# Side-chain replacements in a minibinder against a DUF3805 domain-containing protein

The target is a DUF3805 domain-containing protein from Flavobacteriaceae.

Target sequence: MKKGIRVDDNIGRFSFEVPNEDWAPYFHKDYLGNGVTVGLVDGDNFKTFSVIELTKAENWLSKENTQTDIEANFNIIESGRIVVNGQESLWNLADFNTDSVQSLSLYVTVEYPTENWFYTLNLSVSTDEYGKKDLCELENLILSFRTN

Starting binder sequence: MTKDELRKLALENAEIIGQSVIMANKVKGDSKKHDEYMQRFEEQKEDLKNDLLALTDKTEQEAKKLIANLMKFYYFLAVVL

Co-folded model of the target and the binder:
């Protein structure tokens, strides 16, 4: 059984577990609006995990608008719902082929139904070495997400 | 270059590059401003790629893969911000 390492954001709003010390966090400040960002790069591998808190824009007041915007901007090959931090959360698996680089990205939107803010979580891998199985092995990054 | 130095280089530059694509999307109704931010985005990606080639043992394709993966977060932010 692998021992996870819990990473806290730098102002105590959320946390999650990384698989090992190769997932060193980077904390964004002030540049992305209302949130604190943790961006991770797996050491020698081409994998990233990011979390940000966002203020809902008016057009994000319903899950239908959110899904429509996502499908209009990304090649979504799978989508669904999963419980994260006690909240039913939308996930989308996007396929990318840009500049001769193929990758998979898992986007998870964790909403609070009565609040004007939400979290987006993103896990991305290069598909010439990694696939859906590798994303599934990393899903604990998402499932371990907690707010204070 | 250590793994920590590589991560710092990659993530700090990804934030700067990501802001350019986010701004390009925010101003897409003004084609001149949009094109200026997109040009900045492409130049910044090229600069990071060249830094990776100069400072690490990464091949060009490996550097492109790293940069592409880093941008996936910012592509999503461009839609939701």
């Amino acid at each position: 059984m692998k021992k996870g390492i819990r990473v806290d954001d730098n102002i105590g709003r959320f946390s999650f577990e990384v698989p090992n010390e190769d997932w060193a966090p980077y904390f964004h400040k002030d540049y992305l609006g209302n949130g604190v960002t943790v961006g991770l790069v797996d050491g020698d591998n081409f994998k990233t995990f990011s979390v940000i808190e966002l203020t809902k824009a008016e057009n994000w007041l319903s899950k239908e608008n959110t899904q429509t915007d996502i499908e209009a901007n990304f090649n979504i090959i799978e989508s669904g719902r999963i419980v994260v931090n006690g909240q039913e959360s939308l996930w989308n698996l996007a396929d990318f082929n840009t500049d001769s680089v193929q990758s998979l990205s898992l986007y998870v939107t964790v909403e609070y139904p009565t609040e004007n803010w939400f979290y987006t979580l993103n896990l991305s891998v290069s598909t010439d070495e990694y696939g859906k199985k590798d994303l599934c092995e990393l899903e604990n990054l998402i499932l371990s997400f907690r707010t204070n | 270059m250590t793994k920590d130095e590589l991560r710092k280089l990659a993530l700090e530059n990804a934030e700067i590059i990501g802001q350019s694509v986010i701004m390009a999307n925010k101003v897409k109704g003004d084609s001149k401003k949009h094109d200026e931010y997109m040009q900045r985005f492409e130049e910044q990606k090229e600069d990071l790629k060249n830094d990776l080639l100069a400072l690490t043992d990464k091949t060009e394709q490996e550097a492109k893969k790293l940069i592409a993966n880093l941008m996936k977060f910012y592509y999503f932010l461009a839609v939701v911000l």

Every structure here, and every gain, loss or tie in binding, is computed rather than measured.

## Trial 1: L70Y

The predicted interface for L70Y is worse than that of the starting design. Leu70, in the binder's third helix, rests against target Thr48. Tyrosine meets target Asn45 instead and the binder shifts, suggesting that the ring is too bulky for this site.

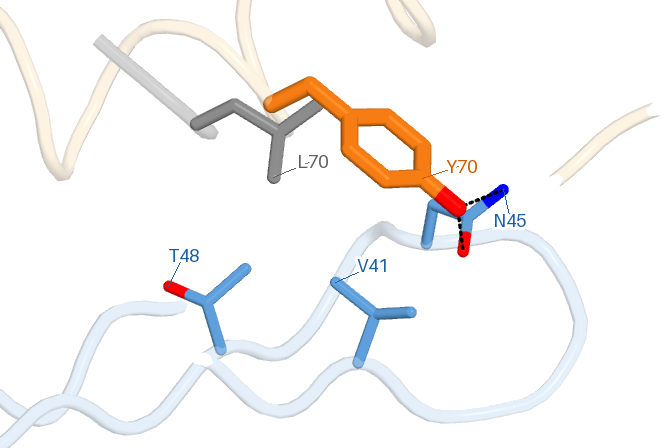
L70Y, with the old side chain gray, the new one orange, and target Val41, Asn45 and Thr48 blue. These views use one predicted model apiece and draw its polar contacts as dashes; some don't hold up in repeat predictions, and the text doesn't count them.

## Trial 2: V80E

The V80E replacement severely compromises predicted affinity. Near the end of the third helix, binder Val80 contacts target Trp60, whereas glutamate lies against target Tyr107. The likely cost is placing a charge in largely nonpolar surroundings.

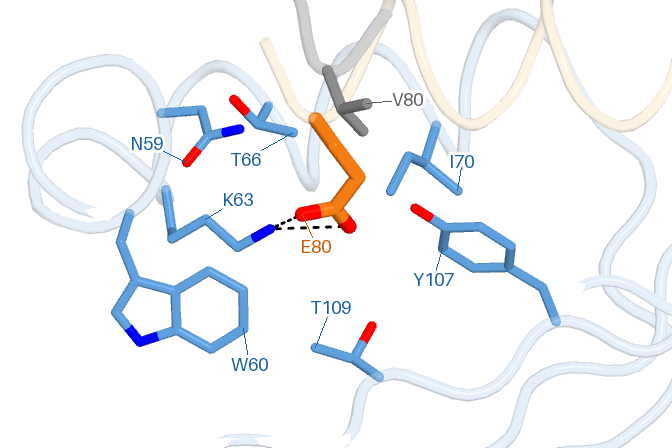
V80E among target Trp60, Thr66, Ile70 and Tyr107.

## Trial 3: N69P/K72Q

If N69P/K72Q is made, the binder is expected to bind worse. Proline loses the hydrogen bond from binder Asn69 to the backbone of target Phe46 and may strain the helix. Binder Gln72 gives up lysine's charge but hydrogen-bonds to target Ser105, Tyr107, Asn122 and Ser124. Those bonds do not rescue the pair, and neither replacement can be blamed alone.

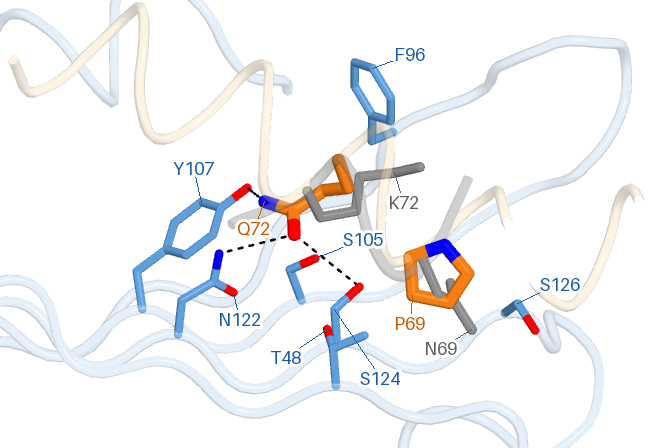
N69P/K72Q with target Thr48, Phe96, Ser105, Tyr107, Asn122 and Ser124.

## Trial 4: E62L

E62L, in the binder's third helix, greatly weakens modelled binding. Binder Glu62 lies against target Phe46, but the leucine variant cannot be placed reliably on the target, so there are no new contacts to explain the loss.

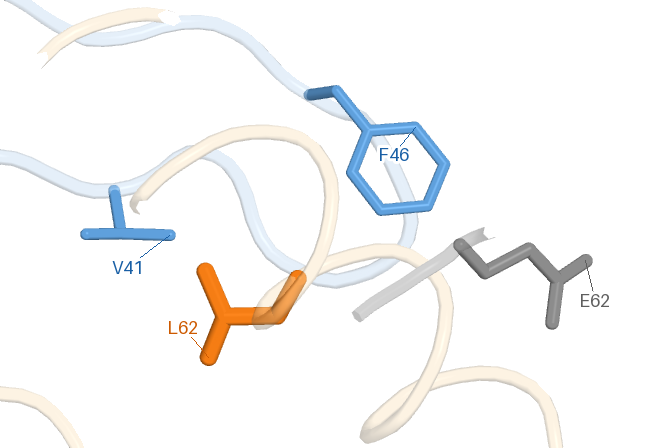
E62L laid onto the earlier design's pose, beside target Val41 and Phe46.

## Trial 5: K64F

For the K64F variant, the interface is predicted to bind worse. Binder Lys64 only grazes target Val101, and phenylalanine merely brushes that residue and target Asp99. The replacement probably leaves a hydrophobic ring exposed where lysine suits the solvent.

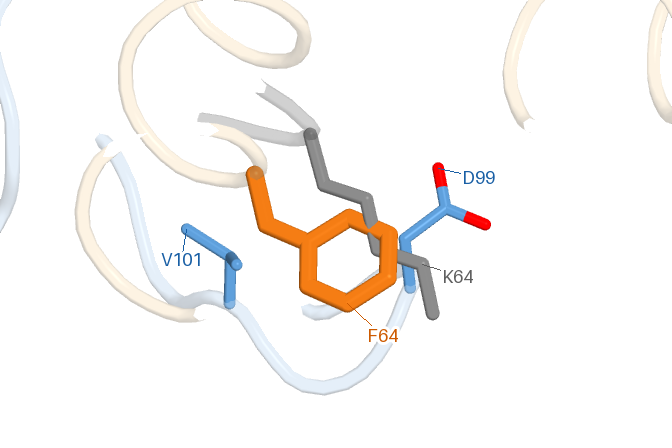
K64F near target Asp99 and Val101.

## Trial 6: L66F/K72R

One would expect L66F/K72R to bind more weakly than the best design so far. Binder residue 66 leaves target Phe46 for Asn45, while binder Arg72 hydrogen-bonds to target Ser124 in place of Ser103 and Tyr107. The binder shifts, and its Asn69 loses the bond to the target backbone. Either larger side chain could be crowding the helix.

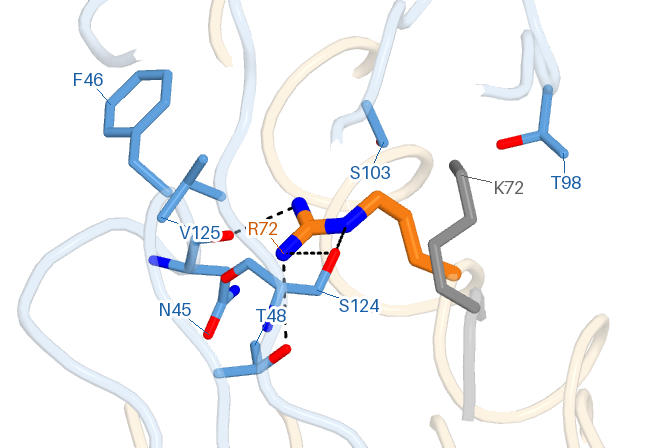
K72R with target Thr98, Ser103, Ser124 and Val125.

## Trial 7: A10L

The computed interface for A10L is worse than that of the best design so far. Neither side chain at this first-helix position keeps a lasting contact with the target. Binder Val80 loses target Trp60, hinting at an indirect effect, but the contacts give no clear cause.

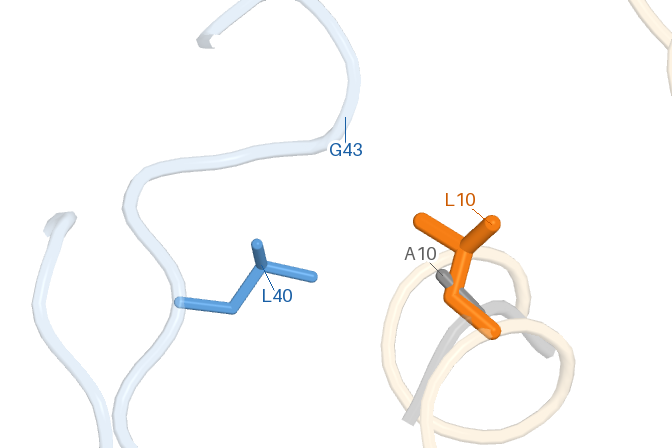
A10L with target Leu40 and Gly43.

## Trial 8: E12D

The E12D replacement lowers predicted affinity. Binder Glu12 lies against the ring of target Tyr26, and the shorter aspartate trades that packing for a hydrogen bond to the same residue. Since the charge is unchanged, reach may be what matters.

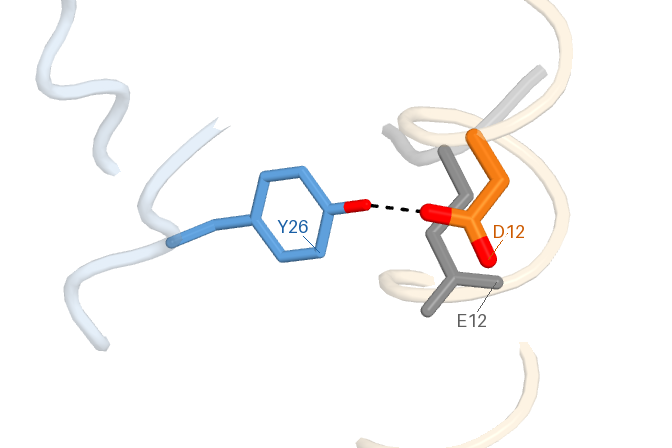
E12D beside target Tyr26.

## Trial 9: K72Y

With K72Y, the binder is expected to bind worse. Tyrosine keeps contact with target Phe96 and Ser124 and adds Phe74 and Ser105, but the hydrogen bonds to target Ser103 and Tyr107 disappear. This partly polar site seems to suit a slender, flexible lysine better than a rigid ring.

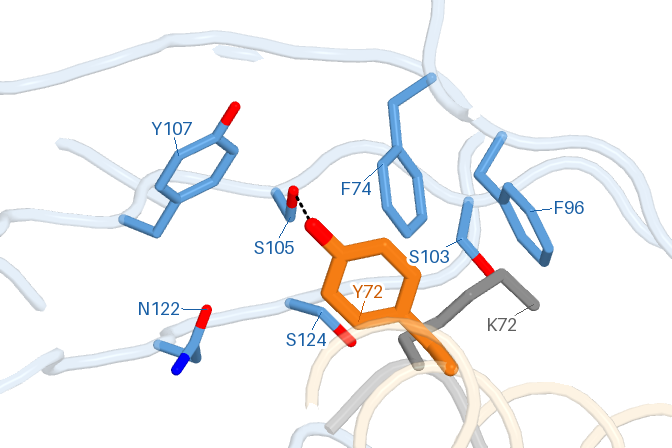
K72Y among target Phe74, Phe96, Ser103, Ser105, Tyr107 and Ser124.

## Trial 10: V79L

V79L, near the binder's C-terminus, weakens modelled binding. Valine fits against Asp69, Asn73 and Phe74 of the target. Leucine loses target Asp69, and binder Phe76 separates from target Phe74, so the longer side chain may disrupt neighbouring packing.

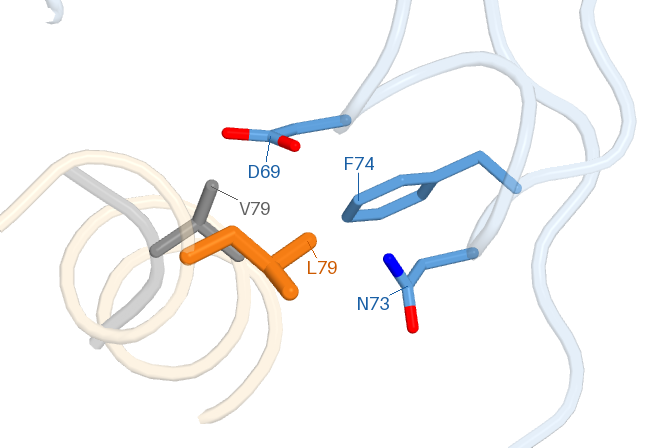
V79L against target Asp69, Asn73 and Phe74.

## Trial 11: R7A

For the R7A variant, the interface is predicted to bind better. Alanine still touches target Ala24 but gives up arginine's hydrogen bond to the backbone of target Asp22. Binder Lys3 and Lys58 gain bonds to the target backbone at Glu21 and Gly43, respectively, perhaps because a small residue lets the binder settle more comfortably. R7A is carried forward.

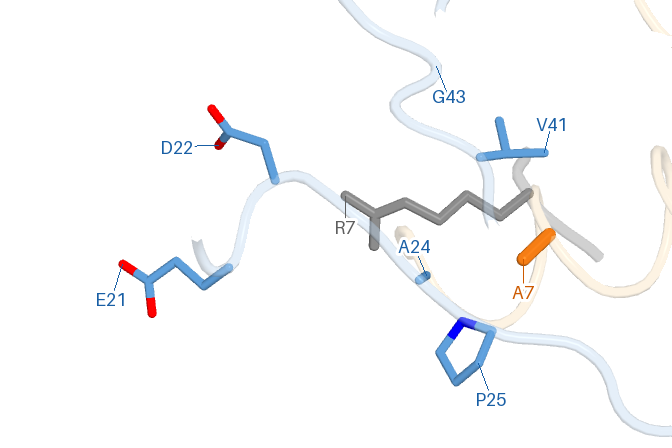
R7A with target Glu21, Asp22, Ala24 and Gly43.

## Trial 12: K58Y/F76Y

One would expect K58Y/F76Y to bind more tightly than the best design so far. In a binder loop, Tyr58 keeps the bond to target Gly43 and adds packing against target Phe46. Binder Tyr76 retains phenylalanine's contacts with target Ile70, Phe74, Tyr107 and Thr120 and adds a hydrogen bond to Thr109. Either addition could account for the gain, and both replacements are carried forward.

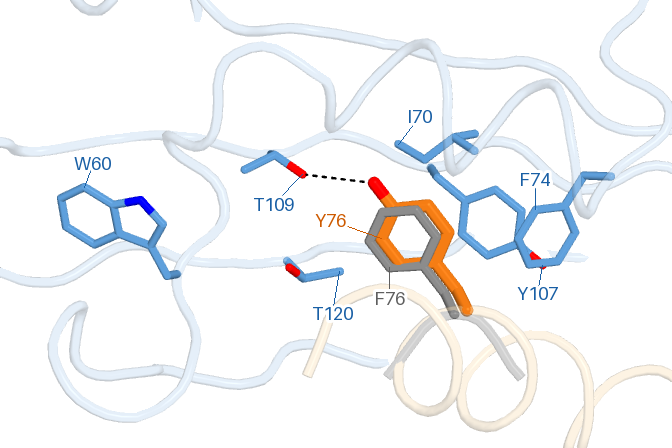
F76Y among target Ile70, Phe74, Tyr107, Thr109 and Thr120.

## Trial 13: F73P

The predicted interface for F73P is better than that of the best design so far. Binder Phe73 spans target strand residues Ser50, Val51, Ile52, Thr120 and Asn122. Proline keeps target Ser50 and Ile52 and reaches Val36, as binder Tyr74 now does too. Proline usually destabilizes a helix, but its compact ring may seat this one better against the sheet. F73P is carried forward.

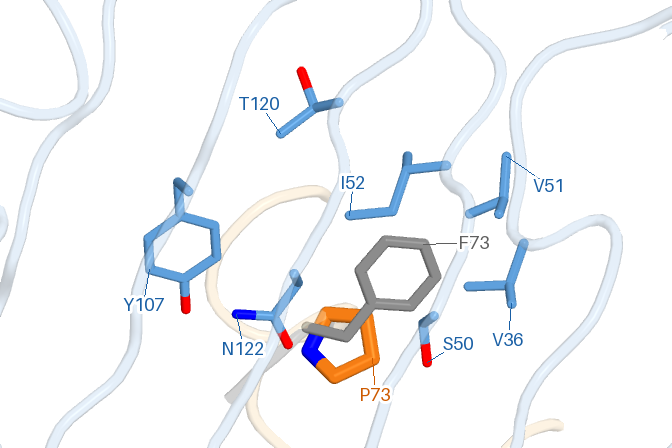
F73P with target Val36, Ser50, Ile52, Thr120 and Asn122.

## Trial 14: K8M

The K8M replacement leaves predicted affinity about the same. Lysine and methionine both lie against target Tyr26, suggesting that this first-helix contact depends on a long side chain more than on charge. The binder keeps Lys8.

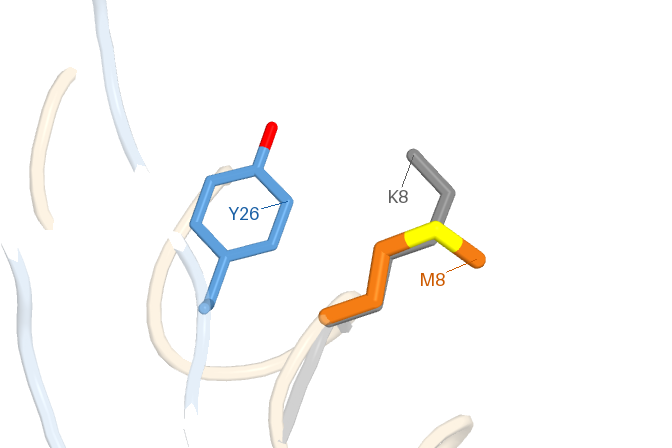
K8M beside target Tyr26.

## Trial 15: E62Y/V80A

If E62Y/V80A is made, binding is expected to worsen. Binder Tyr62 still touches target Phe46, while binder Ala80 keeps target Leu54 and exchanges Thr66 for Trp60. The salt bridge from binder Lys65 to target Glu129 also disappears. That loss or alanine's smaller surface could matter, but the two replacements' effects cannot be separated.

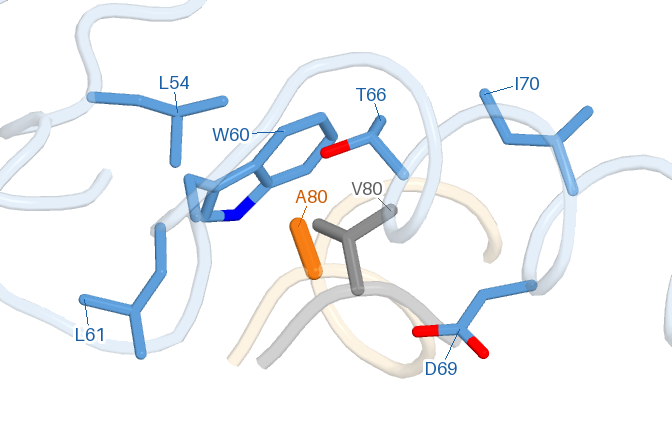
V80A among target Leu54, Trp60 and Thr66.

## Trial 16: K45R

K45R, in the binder's second helix, leaves modelled binding roughly as it is. Arginine loses lysine's packing against target Asp99 but preserves the salt bridge, so either positive side chain appears to serve. The binder keeps Lys45.

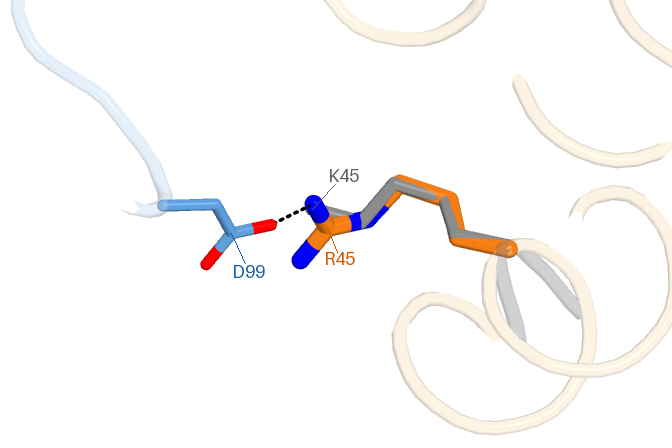
K45R beside target Asp99.

## Trial 17: D4V/Y76T

For the D4V/Y76T variant, the interface is predicted to bind about as well as before. Binder residue 4 hardly reaches the target in either form. Binder Thr76 loses target Leu54, Thr66 and Thr120, but keeps Ile52, Ile70, Phe74 and Tyr107 and hydrogen-bonds to the last. A ring seems dispensable in this pairing, and neither replacement is kept.

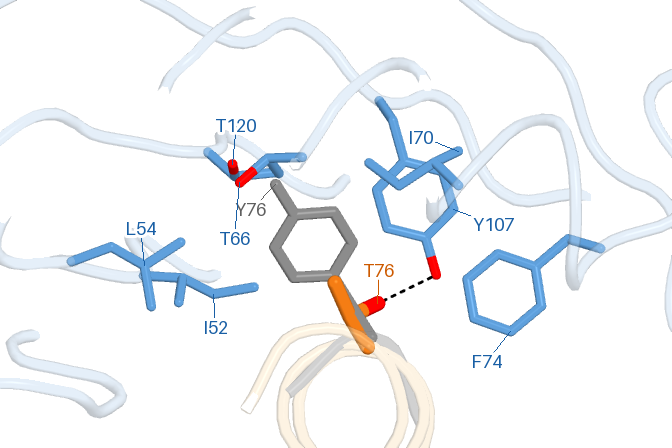
Y76T with target Ile52, Leu54, Thr66, Ile70, Phe74, Tyr107 and Thr120.

## Trial 18: Y75R/Y76F

One would expect Y75R/Y76F to bind about as tightly as the best design so far. Binder Arg75 retains target Phe96 and Thr98 but loses Phe74. Binder Phe76 preserves tyrosine's packing without its hydrogen bond, which in this background goes to target Thr120. The hydroxyl probably contributes little, unless the replacements offset each other. Neither is kept.

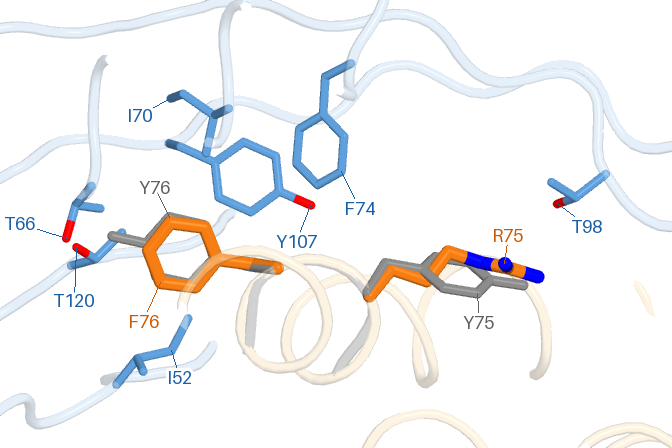
Y75R/Y76F with target Ile70, Phe74, Thr98, Tyr107 and Thr120.

## Trial 19: N69D

The computed interface for N69D is about equal to that of the best design so far. Aspartate loses asparagine's hydrogen bond to the backbone of target Phe46 but bonds to target Ser124 and the backbone of Val125. With packing preserved, the exchange apparently balances out. The binder keeps Asn69.

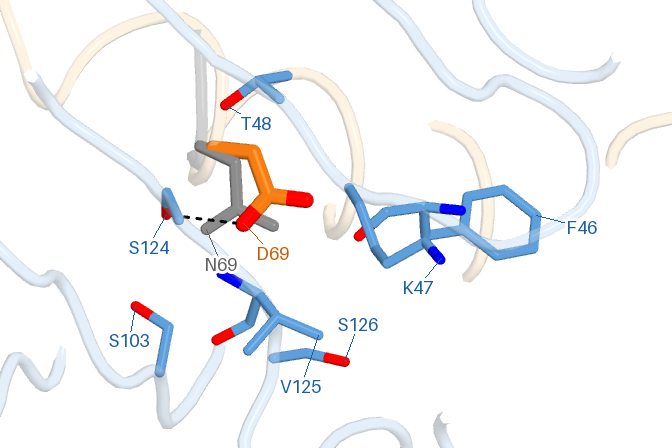
N69D among target Phe46, Thr48, Ser124 and Val125.

## The resulting design

The best design overall carries R7A/K58Y/F73P/F76Y. It is predicted to bind far better than the starting design, and its interface is modelled with confidence.

Final binder sequence: MTKDELAKLALENAEIIGQSVIMANKVKGDSKKHDEYMQRFEEQKEDLKNDLLALTDYTEQEAKKLIANLMKPYYYLAVVL

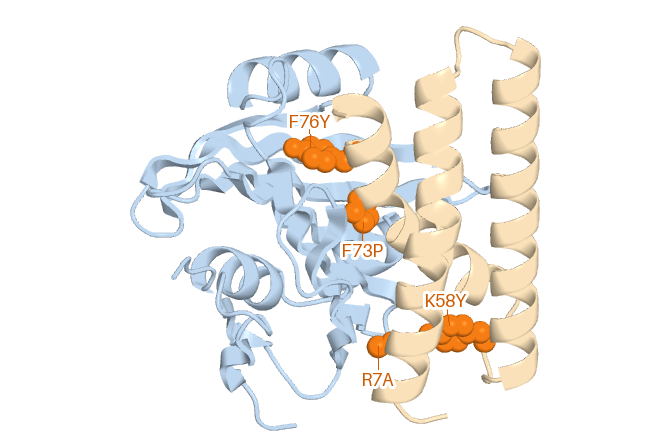
The whole final complex, with the target pale blue, the binder pale orange and the R7A/K58Y/F73P/F76Y side chains as orange spheres.

## What the predictions favor

The binder's third helix carries most of the modelled interface. Its Glu62, Lys65 and Leu66 join loop residue Tyr58 around target Phe46, and Lys65 also pairs with target Asp128 and Glu129. Along that helix, the predictions favor glutamate at 62, asparagine or aspartate at 69, leucine at 70, lysine at 72, proline at 73 and valines at 79 and 80. Binder position 76 occupies a largely hydrophobic patch and accepts tyrosine, phenylalanine or threonine in the combinations tried.

Elsewhere on the binder, they favor a small residue at 7, long side chains at 8 and 12 against target Tyr26, and a positive charge at 45 facing target Asp99.

The replacements most to avoid are leucine at binder position 62 and glutamate at 80. Larger side chains at 10, 64, 70, 72 and 79 also lower predicted binding, even where they add contacts.